Interviewer: The target is a helix-turn-helix domain-containing protein, or possibly one domain of it: MTGIEKAIQKFGTGAALGRALGFSKMTISNWKKTGIPPDHIRSVFELTGVTPHELRPDLYPNPTDALPSQEASAK

The starting binder is a nanobody: AVQLQASGGGFVQPGGSLRLSCAASGFTFSNFNMGWFRQAPGKEREFVSAINDDGSSTYYADSVKGRFTISRDNSKNTVYLQMNSLRAEDTATYYCAAGVSPFFSRERYYVYWGQGTQVTVSS

The two are predicted to dock like this:
Amino acid sequence: MTGIEKAIQKFGTGAALGRALGFSKMTISNWKKTGIPPDHIRSVFELTGVTPHELRPDLYPNPTDALPSQEASAK
Amino acid sequence: AVQLQASGGGFVQPGGSLRLSCAASGFTFSNFNMGWFRQAPGKEREFVSAINDDGSSTYYADSVKGRFTISRDNSKNTVYLQMNSLRAEDTATYYCAAGVSPFFSRERYYVYWGQGTQVTVSS
């Protein structure tokens, strides 16, 4: 299961994810095929908890890449 | 349509208690973390408390620890905030919010918001 598919599953549908992000369901569907654009990775991660590594392992090869510190998430 | 309906606010004397409720519809409640935020007049909205999707972890701002208790009932699609030992500085509009982000203390990580319920603590 790809990272974008995990994000969709959390919302139930691509349409619901799209509404939360401000994109059409068509855009979300296209991301399943093409991969999420790099400039949207952080906003999807922050909104859904799906990590940059899960979303684009080609850009973030380590599971902890681009994660904020644990102190920030614990607060 | 998604709705978060907060209720249970009111006027209370210092030292008193209130229980807030937030009823949810239009999304799969058990997939979402729930949070409470508050905003006093002239101040920025601040984090109060959060609870994860299955209720196994709870979080509190330092200013409310030991006095407030968050809980949820996934069978009723409702999150609660029990507020004890209320103080004048707890006076605010309280908002419930829903999100799926593990970054539960920041309002920008919540995708659905309630209209708020007023809590006024005054002698």

How does it sit on the target?

Designer: It has no reliably predicted position, so I can't assign it any contacts. All effects on binding here are estimated from modeled structures, and none has been tested experimentally. Numbering runs sequentially along each chain, with no antibody scheme.

Interviewer: The first candidate is Y109F, in the binder's CDR3 loop. Is it going to bind worse?

Designer: No, it is predicted to bind about equally. Removing the tyrosine hydroxyl leaves the placement uncertain. The starting design remains the baseline, meaning the best design so far, on which each replacement is made.

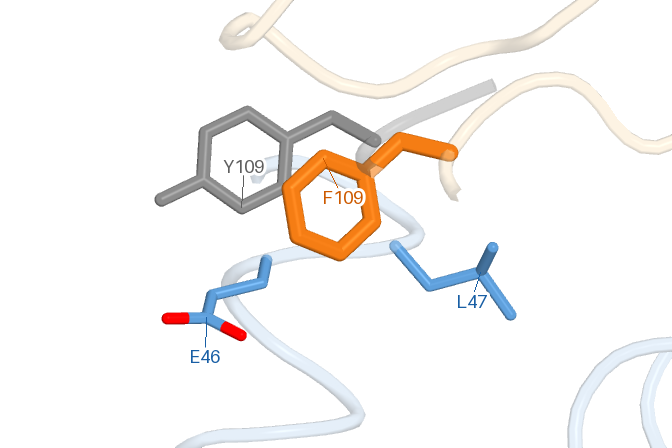
Y109F is shown near target E46 and L47, with the old side chain gray, the new one orange and target residues blue. The close-ups each come from a single predicted structure, whose polar contacts are dashed; some don't hold up in repeat predictions, and the text doesn't count them.

Interviewer: Does V111I, also in CDR3, bring stronger binding than the baseline?

Designer: No, predicted binding weakens, so valine stays. Isoleucine adds one carbon, but without a dependable pose I can't say why that hurts.

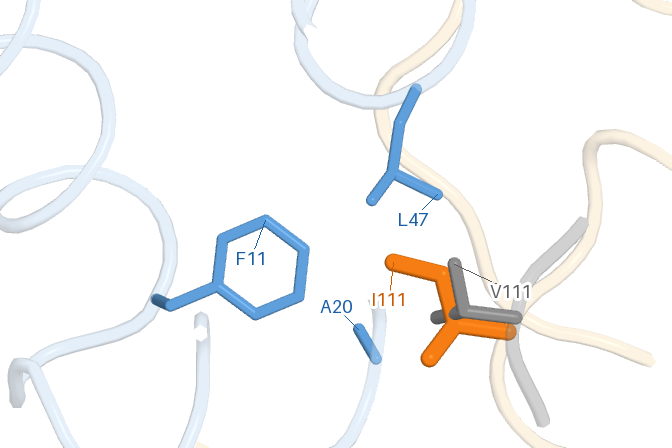
V111I is shown with target F11, A20 and L47.

Interviewer: What verdict would you give F103P, in the same loop?

Designer: Unfavorable; modeled binding goes down. Proline removes the aromatic ring and restricts the backbone. Either could matter, but the complex is too uncertain to tell.

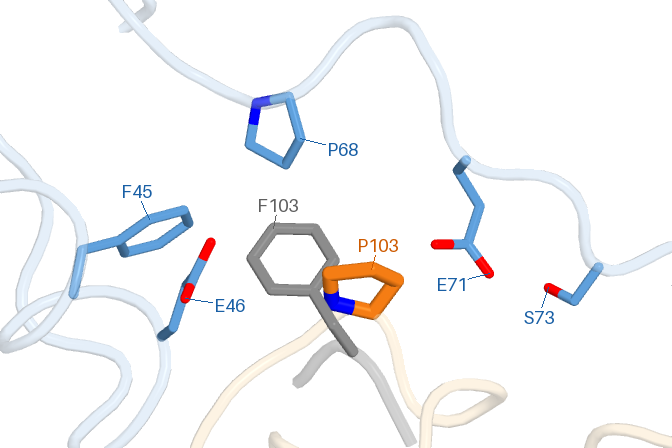
F103P is shown with target F45, E46, P68, E71 and S73.

Interviewer: What would you anticipate from F104L, next door?

Designer: Essentially no change in predicted binding, so it isn't adopted. The nanobody still has no clear place on the target.

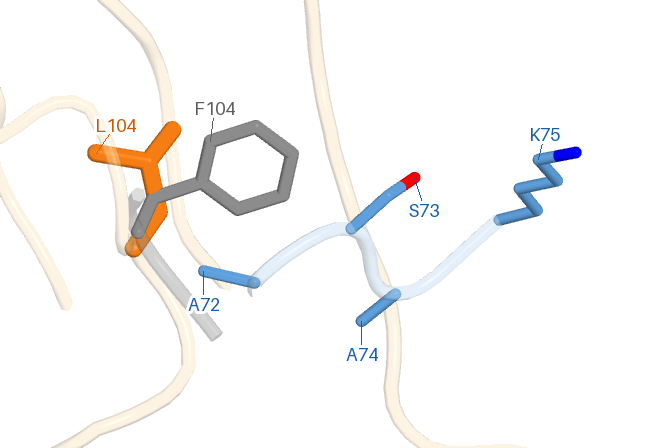
F104L is shown with target A72, S73, A74 and K75.

Interviewer: Is F103L favorable or unfavorable?

Designer: Unfavorable, by prediction, and the pose stays unresolved. Leucine is hydrophobic and lacks proline's backbone restriction, so the two losses suggest that the ring itself matters.

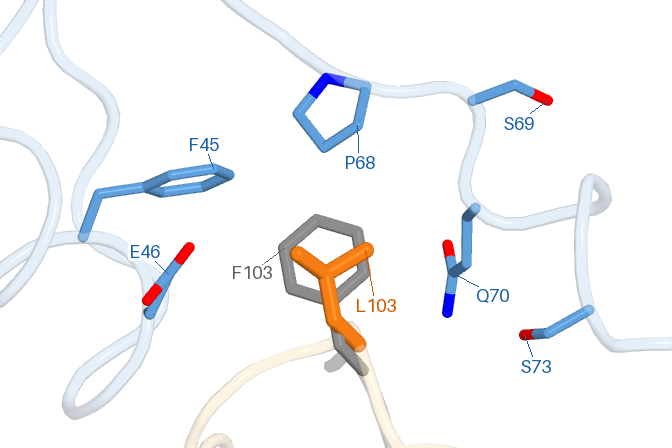
F103L is shown with target F45, E46, P68, S69, Q70 and S73.

Interviewer: Is the Y109N candidate going to bind worse?

Designer: No, it is expected to bind about equally, and tyrosine stays. With neither version reliably placed, this small polar side chain tells us little about the position.

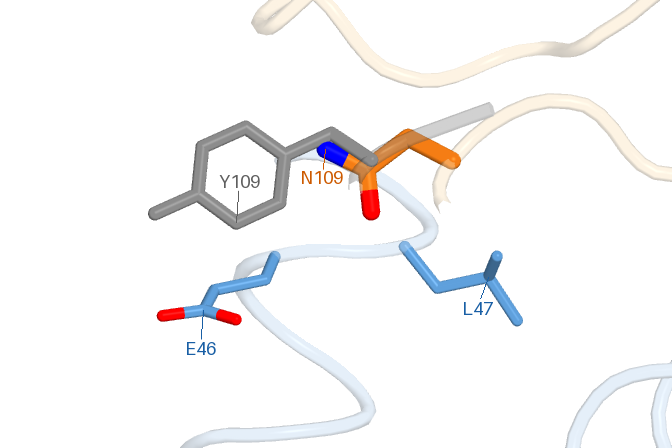
Y109N is shown with target E46 and L47.

Interviewer: Does V100A, earlier in CDR3, strengthen binding?

Designer: Yes, far stronger binding is predicted, and this becomes the baseline. The nanobody now has a credible pose. Its A100 rests against target helix residues K10, F11 and T48, and makes a backbone hydrogen bond to K10. Probably alanine's lone methyl group lets the loop approach where branched valine is too bulky.

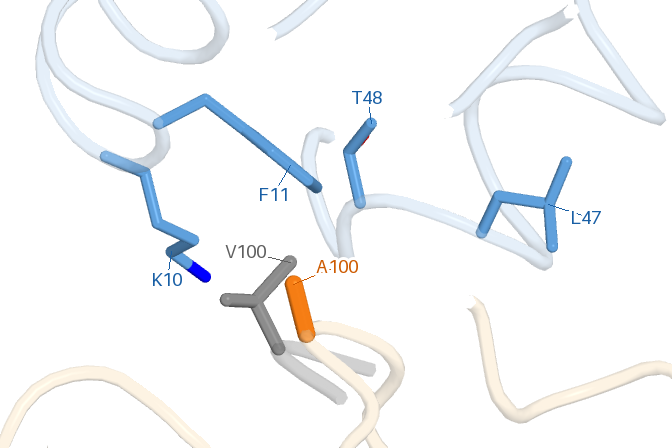
V100A is shown with target K10, F11, L47 and T48.

Interviewer: In this baseline, binder F104 lies against target S73 and A74. What is your verdict on F104L here?

Designer: Favorable; computed binding goes up, and the replacement is carried forward. L104 only grazes target K75, so new contacts don't explain the gain. The same replacement is neutral in the starting design, which suggests that its benefit depends on the loop being seated.

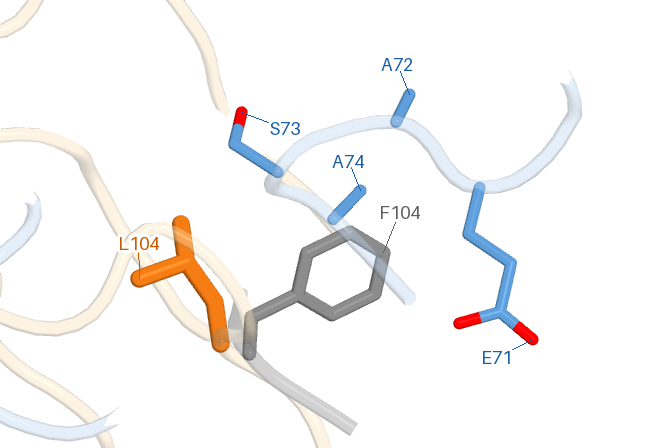
F104L is shown with target E71, A72, S73 and A74.

Interviewer: In the binder's CDR1, N31 touches target K10 and hydrogen-bonds to its backbone. What would you expect from N31S?

Designer: A large predicted decline. S31 keeps no consistent contact with the target. Serine can form hydrogen bonds too, but is probably too short to reach this partner.

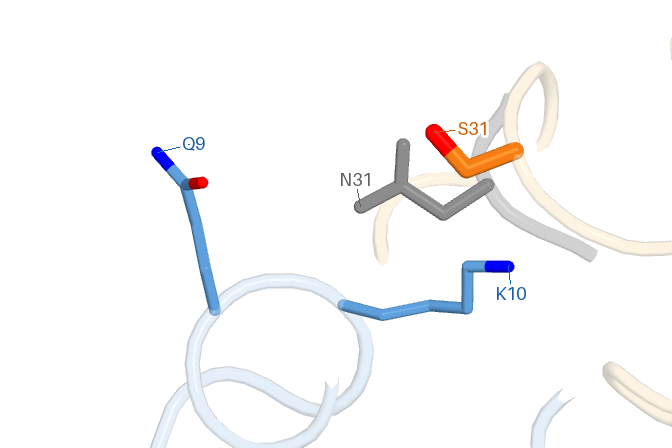
N31S is shown with target Q9 and K10.

Interviewer: Binder A100 sits against target K10, F11 and T48. Is A100L favorable or unfavorable?

Designer: Strongly unfavorable in the prediction, and the pose becomes uncertain again. Leucine and valine both fare far worse than alanine, which points to a tight space with no room for extra hydrophobic bulk.

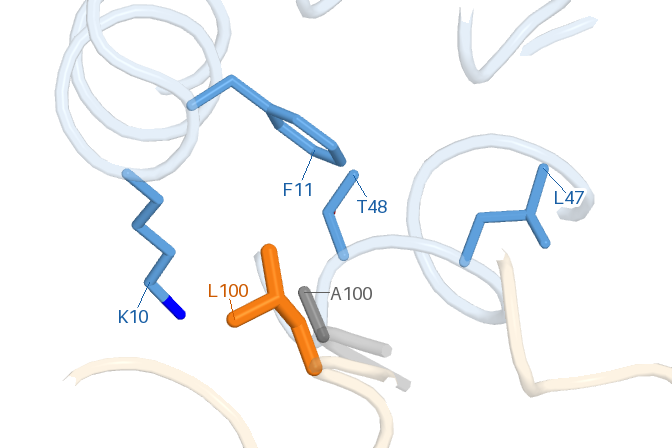
A100L is shown with target K10, F11, L47 and T48.

Interviewer: R106, in CDR3, has no lasting contact with the target. Is R106T going to bind worse?

Designer: No, it is predicted to bind better, and it becomes the baseline. T106 has no lasting contact either. Elsewhere, binder Y109 gains a hydrogen bond to target E46 and packing against L47, while binder A100 loses its packing against target K10. I infer an indirect benefit, perhaps from a shift in loop shape when the long, charged arginine goes.

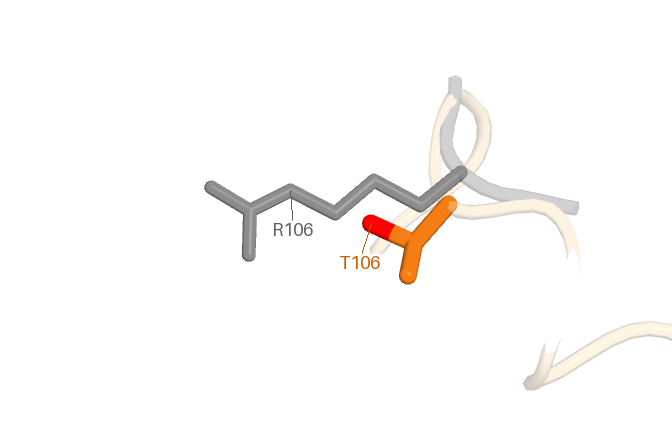
R106T is shown with no target residue near enough to draw.

Interviewer: Binder A100 now touches target F11 and T48. Does A100T give stronger binding than the baseline?

Designer: No, modeled binding weakens. T100 touches target K10, F11 and T48 and hydrogen-bonds to the backbone of L47, which binder V111 now contacts too. Threonine branches like valine, so crowding may outweigh those additions. More contacts need not mean a better fit.

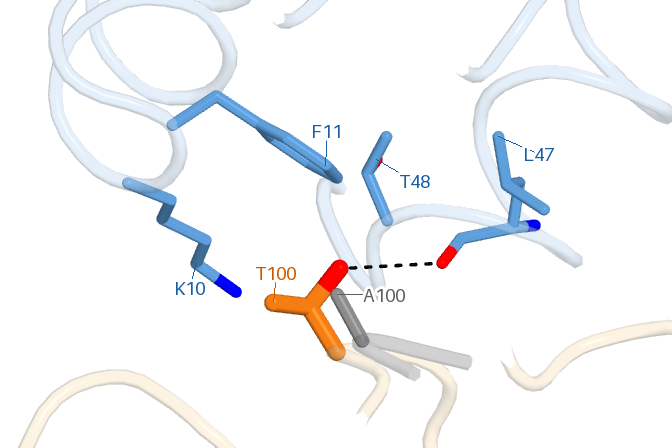
A100T is shown with target K10, F11, L47 and T48.

Interviewer: P102, in CDR3, nestles against target F45 and G49. How do you judge P102M?

Designer: Unfavorable; predicted binding falls sharply. Methionine keeps target F45 and reaches P68, but loses G49. Proline's compact ring probably both fits this spot and braces the loop, which a flexible side chain would do less well.

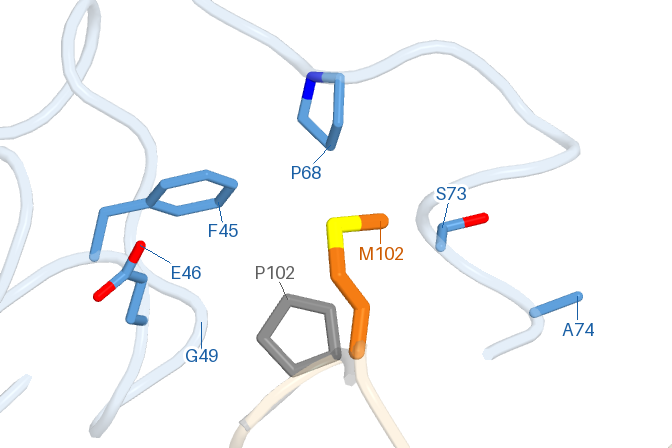
P102M is shown with target F45, E46, G49, P68, S73 and A74.

Interviewer: F32, in CDR1, leans on target F11. What outcome would you anticipate for F32S?

Designer: A steep decline in computed binding, with no trustworthy pose left. Small, polar serine cannot reproduce the packing between two aromatic rings, which likely helps anchor the nanobody.

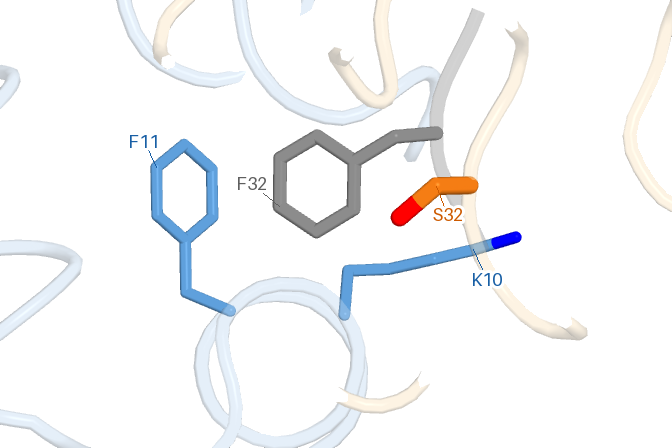
F32S is shown with target K10 and F11.

Interviewer: Return to binder N31, with its packing on target K10 and its hydrogen bond to that residue's backbone. Is N31W favorable or unfavorable?

Designer: It is predicted to be very unfavorable. Tryptophan lies against target Q9 and K10, but the hydrogen bond is gone. Although binder V111 gains contact with target L47, binder A100, P102 and Y109 lose their packing against target F11, G49 and L47, respectively. With both a smaller and a larger residue doing badly, asparagine's reach and bonding geometry seem to be what counts.

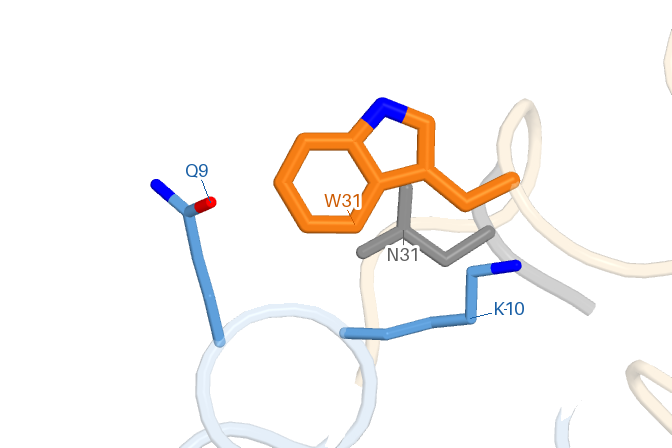
N31W is shown with target Q9 and K10.

Interviewer: Binder F103 now meets target F45, E46 and P68. Is F103L going to bind worse than this baseline?

Designer: Yes, far worse in the prediction. L103 holds no stable contact, and binder P102 loses target G49. The broad ring probably spans the target's helix and the loop carrying P68 in a way leucine cannot. That would fit the earlier losses with proline and leucine.

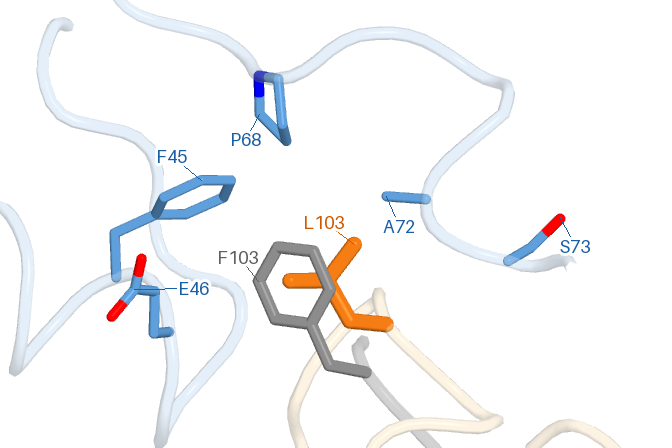
F103L is shown with target F45, E46, P68, A72 and S73.

Interviewer: R108, in CDR3, just brushes target L47. Does R108W bring about stronger binding?

Designer: No, binding is expected to weaken, so arginine stays. Tryptophan also only skims target L47, and the contacts leave the loss unexplained.

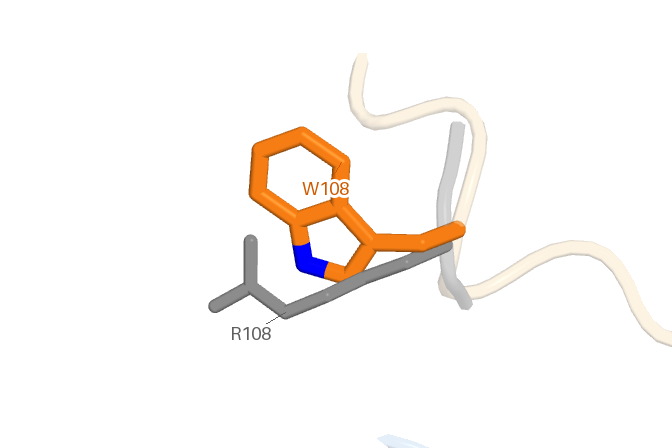
R108W is shown with no target residue near enough to draw.

Interviewer: Which design comes out best overall?

Designer: The one carrying V100A, F104L and R106T. It has a confidently modeled interface and is predicted to bind far better than the start. Its sequence is: AVQLQASGGGFVQPGGSLRLSCAASGFTFSNFNMGWFRQAPGKEREFVSAINDDGSSTYYADSVKGRFTISRDNSKNTVYLQMNSLRAEDTATYYCAAGASPFLSTERYYVYWGQGTQVTVSS

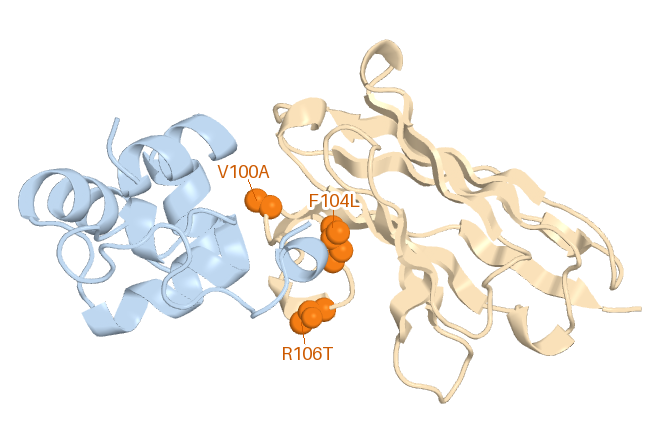
The final complex is shown with the target pale blue, the binder pale orange and the side chains changed by V100A, F104L and R106T as orange spheres.

Interviewer: What does this target want from a binder?

Designer: The predictions favor a closely fitting, largely hydrophobic surface with well-placed hydrogen bonds. In CDR1, that means asparagine at 31 to reach the backbone of target K10, and phenylalanine at 32 against target F11. In CDR3, they favor a small alanine at 100 against target F11 and T48, proline at 102 against target F45 and G49, and phenylalanine at 103 across target F45, E46 and P68.

Around that core, binder S101 hydrogen-bonds to the backbone of target E46, binder Y109 also bonds to E46, and both touch target L47. Binder V111 meets target F11 and A20. Preferences here are less certain, because S101 is never varied and the other two are varied only before there is a clear pose. Leucine at 104 and threonine at 106 are favored despite little direct contact, so positions beside the interface deserve attention too.

The predictions argue against extra bulk or branching at 100, giving up the hydrogen bond at 31, removing the rings at 32, 102 or 103, and placing tryptophan at 108.